Target, a bacterial DUF7793 domain-containing protein: MPVEHMVDEKTGIMRVRRWGEITTHDEEAALKRRNKDPLVVPNIPVIVDCREVDPPETTEVVQYIANQVTALAADLDCGPVAIVVSSDVEYGMARMYMALTHLKHPNTMVFRSNDNALKWLRKQIQKTYSNNPDS

Starting design, a 79-residue minibinder: MKELFYFLYKTLAEISKEFSEENEDNPEISKIFESFGKELKEILEKFEKGDISEEEGREKLIKAFSDVLEEFIEEKKKQ

Folding the sequences together gives this model.
Amino acid sequence: MPVEHMVDEKTGIMRVRRWGEITTHDEEAALKRRNKDPLVVPNIPVIVDCREVDPPETTEVVQYIANQVTALAADLDCGPVAIVVSSDVEYGMARMYMALTHLKHPNTMVFRSNDNALKWLRKQIQKTYSNNPDS
Amino acid sequence: MKELFYFLYKTLAEISKEFSEENEDNPEISKIFESFGKELKEILEKFEKGDISEEEGREKLIKAFSDVLEEFIEEKKKQ
């Protein structure tokens, strides 16, 4: 399946891996599996790895954009979201998604480096704990 | 909402500038993103004049972005 998720129980971070050619059916099936996973808790921090997603053919760009927006909309119920891309096409897509969702989910960021994405994500998690002072 | 239109416009304009600068040694790609930036400005001007609604403006921005990605993918295939 070209979309998979896994929750790292040690860190509490959900990793979503996306690769290859991804259809609307693939996205729906992945969301059903994610919704049934009891480890996926509200406000879970997410890293979305899109480094191996295939670019669309030129005749499919509009549908590709619609599919990607739909897929990323599922992360609106999550905590901070880090999106990792390797291609210029995926970078532009992720930046456009970030702009379209900014008012509802401003805690989304796009990276070309997995290490930088994880560093940023851990910093966002630390900020959440800072808003809950020790008694 | 006007805030969503302006944020989308600003983000796409930043993408136009970044990709043009990253590809300054490739005139065909740099020209594609320069033309994209000019189109974004035209859409902004129509919106500010009231010639198009916020929804029409967002649709035009997304269309312009889709078109520039098609051109970019095609140009990369030639190289």

The site centered on a target helix, with charged D88 and R95 and aromatic Y91 beside the nonpolar M93, M96, A99, L100 and L103. Binder helices 1 and 3 lay against it, and helix 3 also reached the target stretch from P56 to Q63. All structures and binding outcomes here are predictions, with no measurements behind them.

Relative to the starting design, E18R weakened the predicted interaction. On binder helix 1, E18 had hydrogen-bonded to target Y91 and formed a salt bridge with target R95. The mutant could not be placed reliably, but a second positive charge beside R95 was a plausible cause.

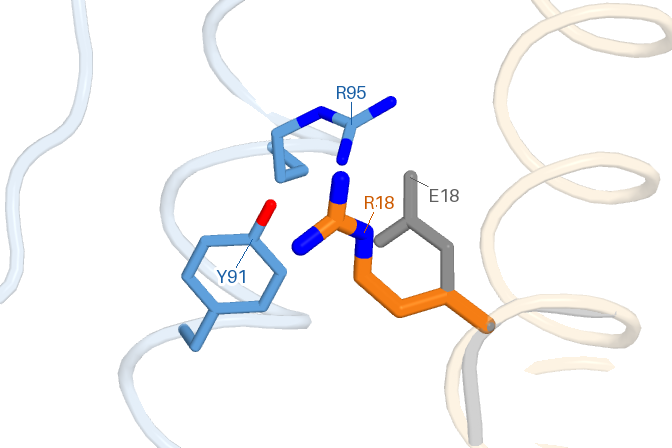
E18R laid onto the earlier pose, with the old side chain in gray, the new one in orange and target Y91 and R95 in blue. In every panel, a dashed line is a polar contact in that particular model; the text goes by what most predictions agree on, which may be fewer bonds.

For the binder carrying F19Y, modelled association was less favorable than for the running best. F19, on helix 1, had rested against target D88 and Y91. The mutant's position was uncertain; its added hydroxyl may have been hard to accommodate.

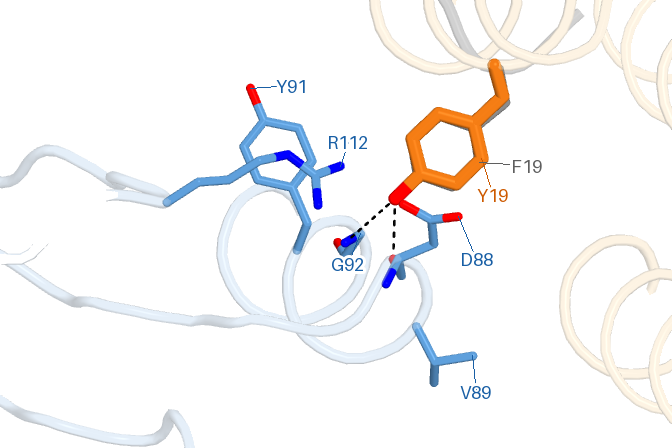
F19Y with target D88, V89, Y91, G92 and R112.

Mutant E14Y had lower predicted affinity than the running best. Binder E14 had supplied another salt bridge from helix 1 to target R95, which neutral tyrosine cannot make. That loss probably mattered, although no dependable pose emerged.

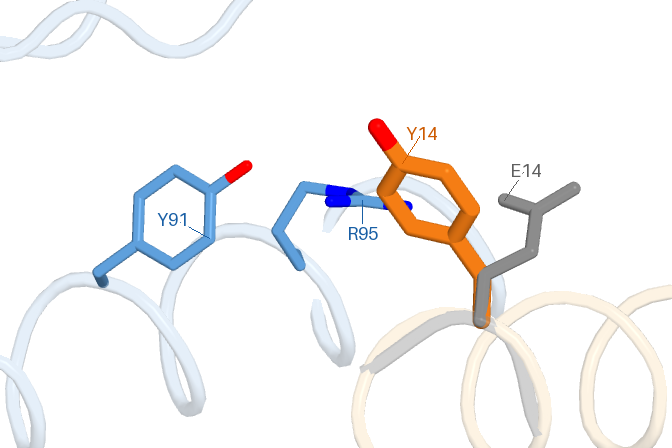
E14Y laid onto the earlier pose, with target Y91 and R95.

The substitution F19W made the computed interaction weaker and left the binding mode unresolved. Like tyrosine, tryptophan is larger than phenylalanine and adds a polar group, suggesting that the space by target D88 and Y91 suited a plain phenyl ring.

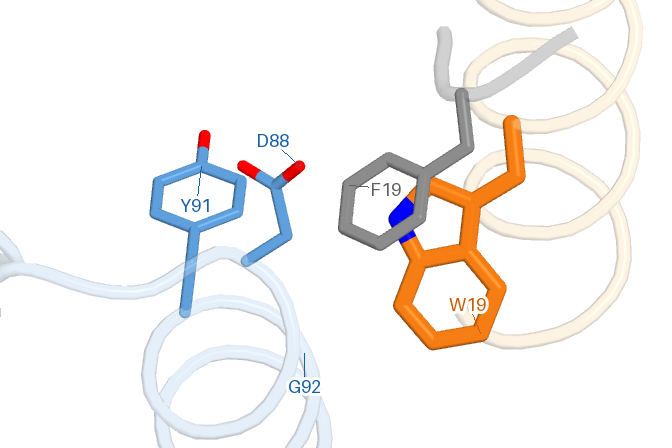
F19W with target D88, Y91 and G92.

With L4Q, predicted association was favored over the starting design, and this mutant became the running best. Binder L4, early in helix 1, had leaned on target L100. Glutamine kept that contact and added hydrogen bonds to the backbone of target A99 and L100. Its amide apparently used polar backbone groups that leucine could not engage.

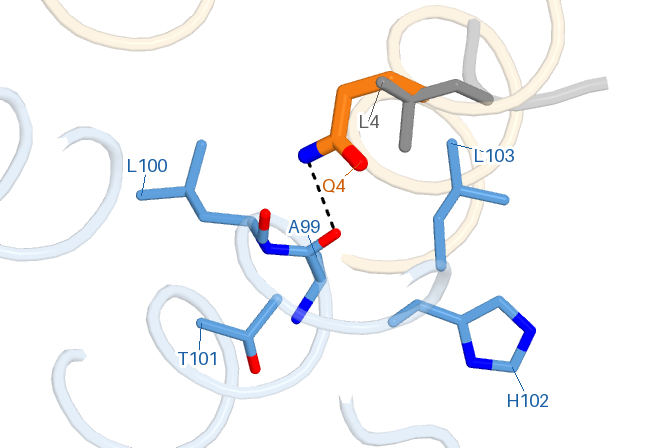
L4Q with target A99, L100, T101, H102 and L103.

Mutant E18D had far lower expected affinity than the running best. Aspartate keeps the negative charge but is one carbon shorter, so it may have fallen short of target Y91 and R95. There was no trustworthy pose to confirm this.

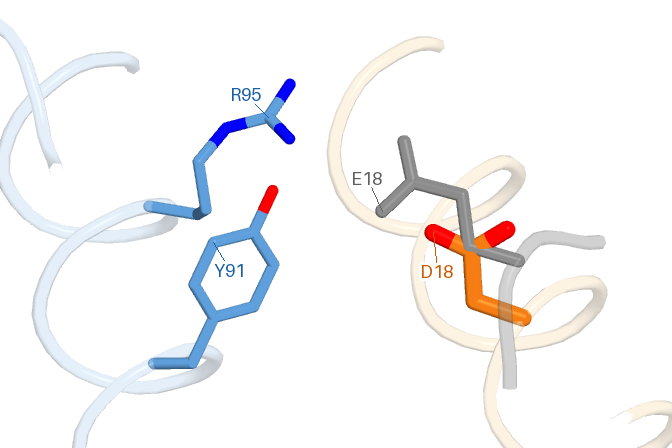
E18D with target Y91 and R95.

Relative to the running best, E18Q made the modelled interaction much weaker. Glutamine has glutamate's length but cannot form its salt bridge to target R95, and this mutant's placement was also uncertain. Together, the substitutions at binder position 18 suggested that both reach and negative charge mattered in these designs.

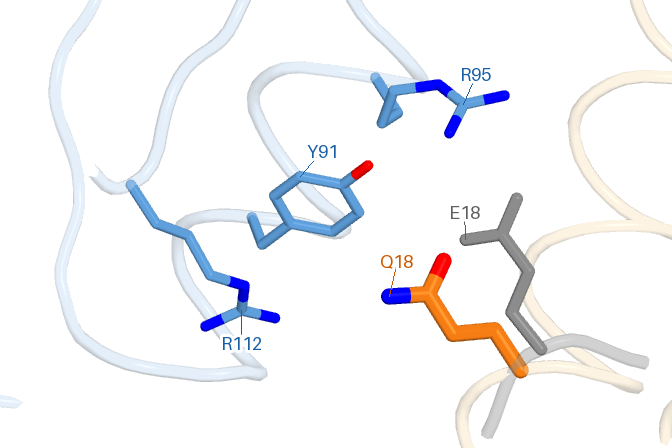
E18Q with target Y91, R95 and R112.

For the binder carrying I15T, computed association was more favorable, and the substitution joined L4Q in the running best. Binder I15, on helix 1, had simply lain against target R95. Threonine touched both R95 and target Y91 and hydrogen-bonded to R95, so a small polar residue seemed to suit these neighbors. Elsewhere, binder F7 reached target M98 and binder F19 reached target G92, while binder E18 lost its salt bridge to R95.

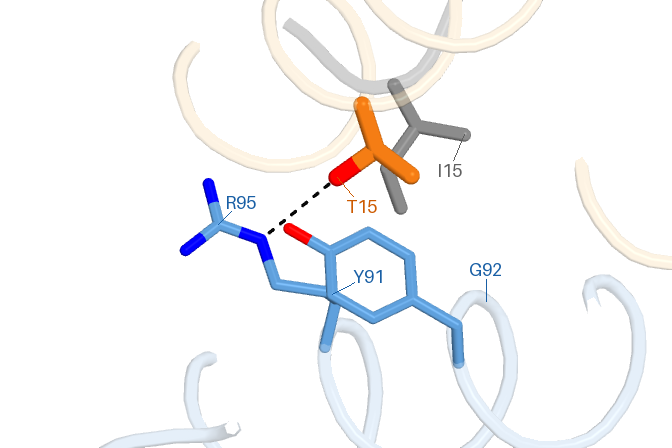
I15T with target Y91, G92 and R95.

Mutant S66F had lower predicted affinity than the running best. On binder helix 3, S66 had only grazed target V62, Q63 and M96, whereas phenylalanine settled against target V62, I65, M93 and M96. This added nonpolar contact did not explain the decline.

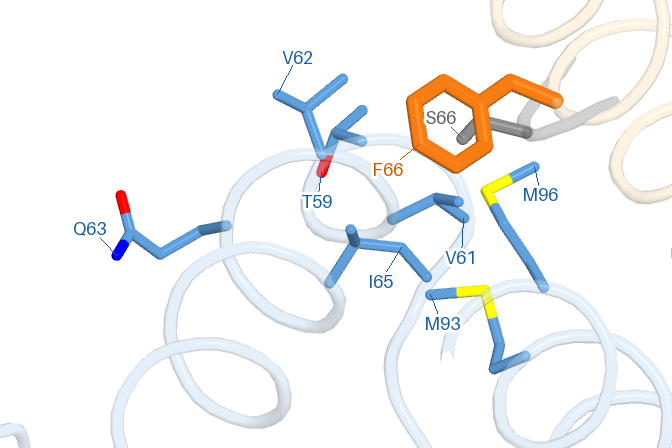
S66F with target residues including V62, Q63, I65, M93 and M96.

Made together, F7I, R58I, F65H and S66F strengthened the predicted interaction, and all four were carried forward. On binder helix 1, I7 kept contact with target A99 and H102 and exchanged M98 for L103. On helix 3, I58 brushed target L100, where arginine had made no lasting contact. Binder H65 stayed against target G92 and M96 and added a hydrogen bond to the G92 backbone, which a phenyl ring cannot offer. Binder F66 met target I65, M93 and M96.

Nearby, binder E3 gained contact with target L103, binder Q4 engaged target A99 and L100, and binder L8 lost target A99. No single substitution could be credited. Since S66F alone had been unfavorable, the others may have offset its cost or changed its fit.

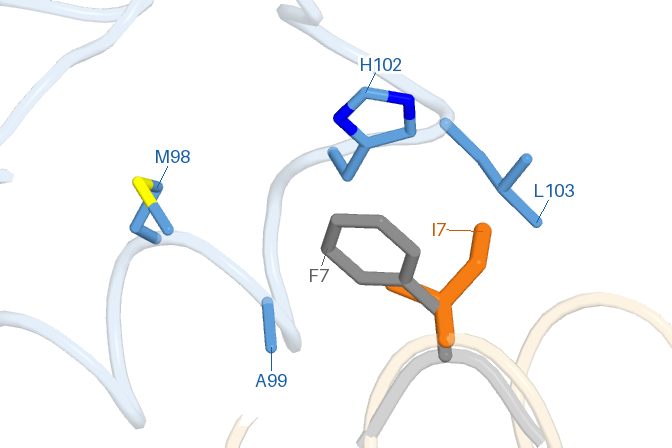
F7I with target M98, A99, H102 and L103.

With D67E, modelled association was favored over the running best, and the substitution was kept. Binder D67, on helix 3, had no stable partner, and the longer glutamate only just reached target T59. Binder L8 gained contact with target M96, while binder I62 met target Q63 and binder E59 made a backbone hydrogen bond to it. Packing was lost between binder E18 and target Y91, and between binder F66 and target I65 and M96. The benefit may have come from a shift in how the helices sat.

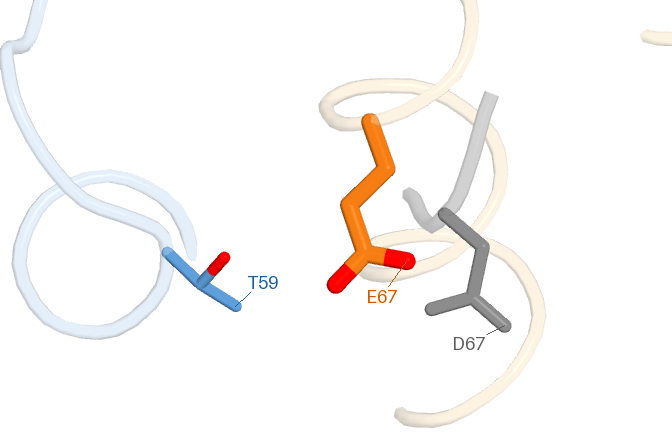
D67E with target T59.

The mutant combining L8I, T15D, F19R and H65W had far lower computed affinity than the running best. All four binder positions had been engaged with the target: L8 with M96 and L100, T15 with Y91 and R95, F19 with D88, Y91 and G92, and H65 with G92 and M96. New charges and shapes plausibly disrupted this close fit, but the mutant had no reliable pose and no one substitution could be blamed.

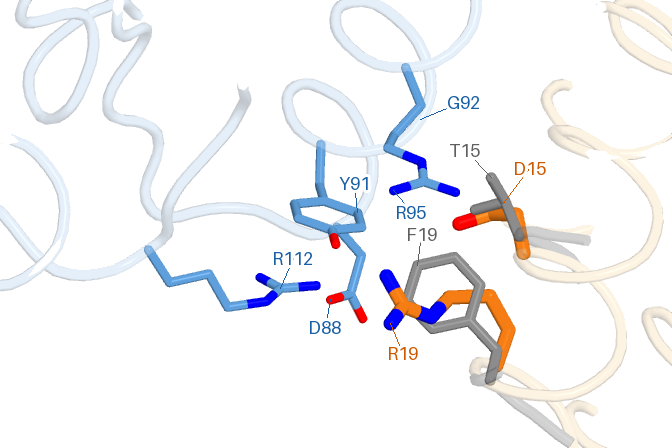
F19R and T15D with target D88, Y91, G92, R95 and R112.

Relative to the running best, K60L weakened the expected interaction. Neither side chain at this helix 3 position touched the target consistently, so the effect was presumably indirect. The contacts of binder L8 with target M96 and of binder E59 and I62 with target Q63 disappeared, while binder E18 and F66 recovered their earlier packing.

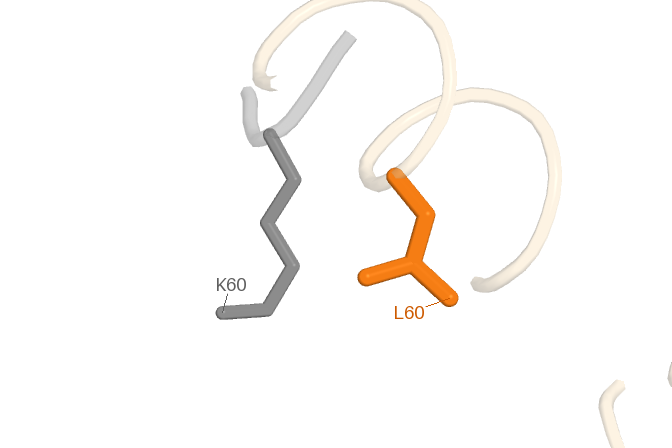
K60L, with no target residue near enough to draw.

For the binder carrying E22K, predicted association was strongly disfavored. Binder E22, on helix 1, had sat near the like charge of target D88 while forming a salt bridge with target R112. Lysine reversed this, pairing with D88 and facing R112. Binder L8, T15 and F19 also lost packing, although F66 regained target M96. Pairing with R112 appeared to be worth more here than pairing with D88.

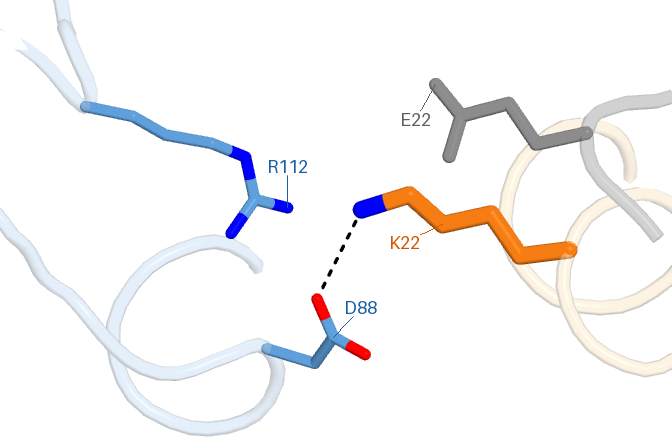
E22K with target D88 and R112.

Mutant N23Y had lower modelled affinity than the running best. Binder N23, on helix 1, had made no persistent contact, while tyrosine lay against target D88 and hydrogen-bonded to it. Helix 3 gained some packing too, but binder T15 lost target Y91 and R95, and binder L8 lost target M96. Those losses may have outweighed the gains.

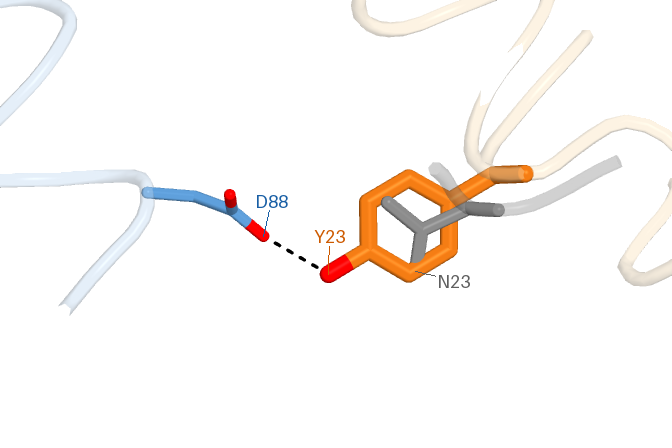
N23Y with target D88, the old binder laid onto the new pose.

The substitution E14R made the computed interaction much weaker. It replaced the salt bridge to target R95 with two neighboring positive charges. Binder L8, E59 and I62 lost contacts, while F66 and E70 gained some. Taken with E14Y, this pointed to a preference for negative charge at binder position 14.

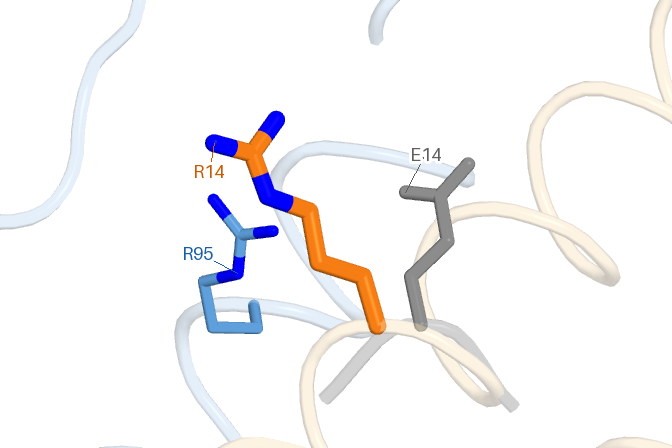
E14R with target R95.

With Y6F, predicted association was on par with the running best, which was retained. Neither ring at this helix 1 position made lasting contact with the target, so the hydroxyl probably mattered little.

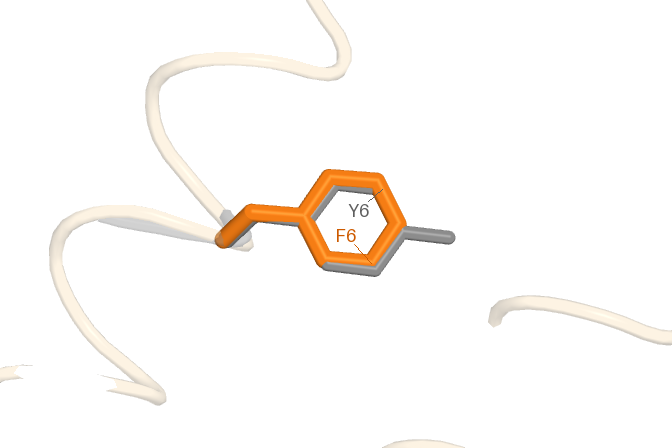
Y6F, with no target residue near enough to draw.

The best design overall carried L4Q, F7I, I15T, R58I, F65H, S66F and D67E. Its interface was modelled with confidence, and it was predicted to bind far better than the starting design.

Final design: MKEQFYILYKTLAETSKEFSEENEDNPEISKIFESFGKELKEILEKFEKGDISEEEGIEKLIKAHFEVLEEFIEEKKKQ

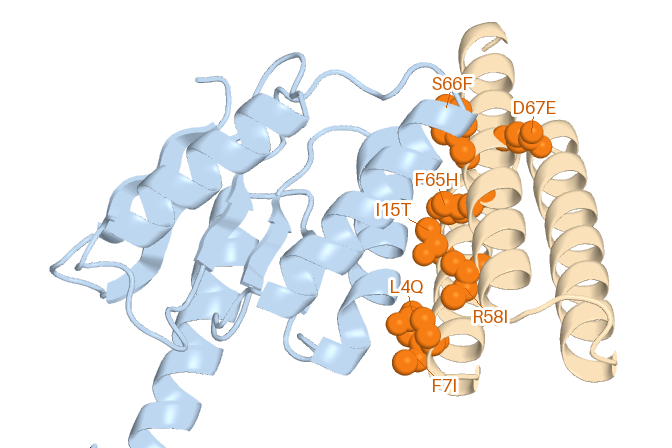
The final complex, with the target in pale blue, the binder in pale orange and side chains that differ from the start as orange spheres.

The predictions favored a helix 1 that matched the target's charged patch: glutamate at 14 for target R95, at 18 for Y91 and at 22 for R112, with a small hydrogen-bonding threonine at 15 and phenylalanine at 19. Over the nonpolar target surface from M93 to L103, the best design placed hydrophobic binder residues I7, L8, L12, I62 and L69. Binder Q4 and H65 combined packing with hydrogen bonds to the target backbone, and binder F66 ended up against target P56 to T59, V62 and M93. Glutamate at binder position 67 was favored despite little direct contact, while I7, I58, H65 and F66 were supported only as a group.

The predictions disfavored positive charge at binder positions 14, 18 and 22, tyrosine at 14, a shorter or neutral side chain at 18, larger rings at 19 and leucine at 60. Extra contact, as with N23Y or S66F alone, was not enough to improve predicted binding.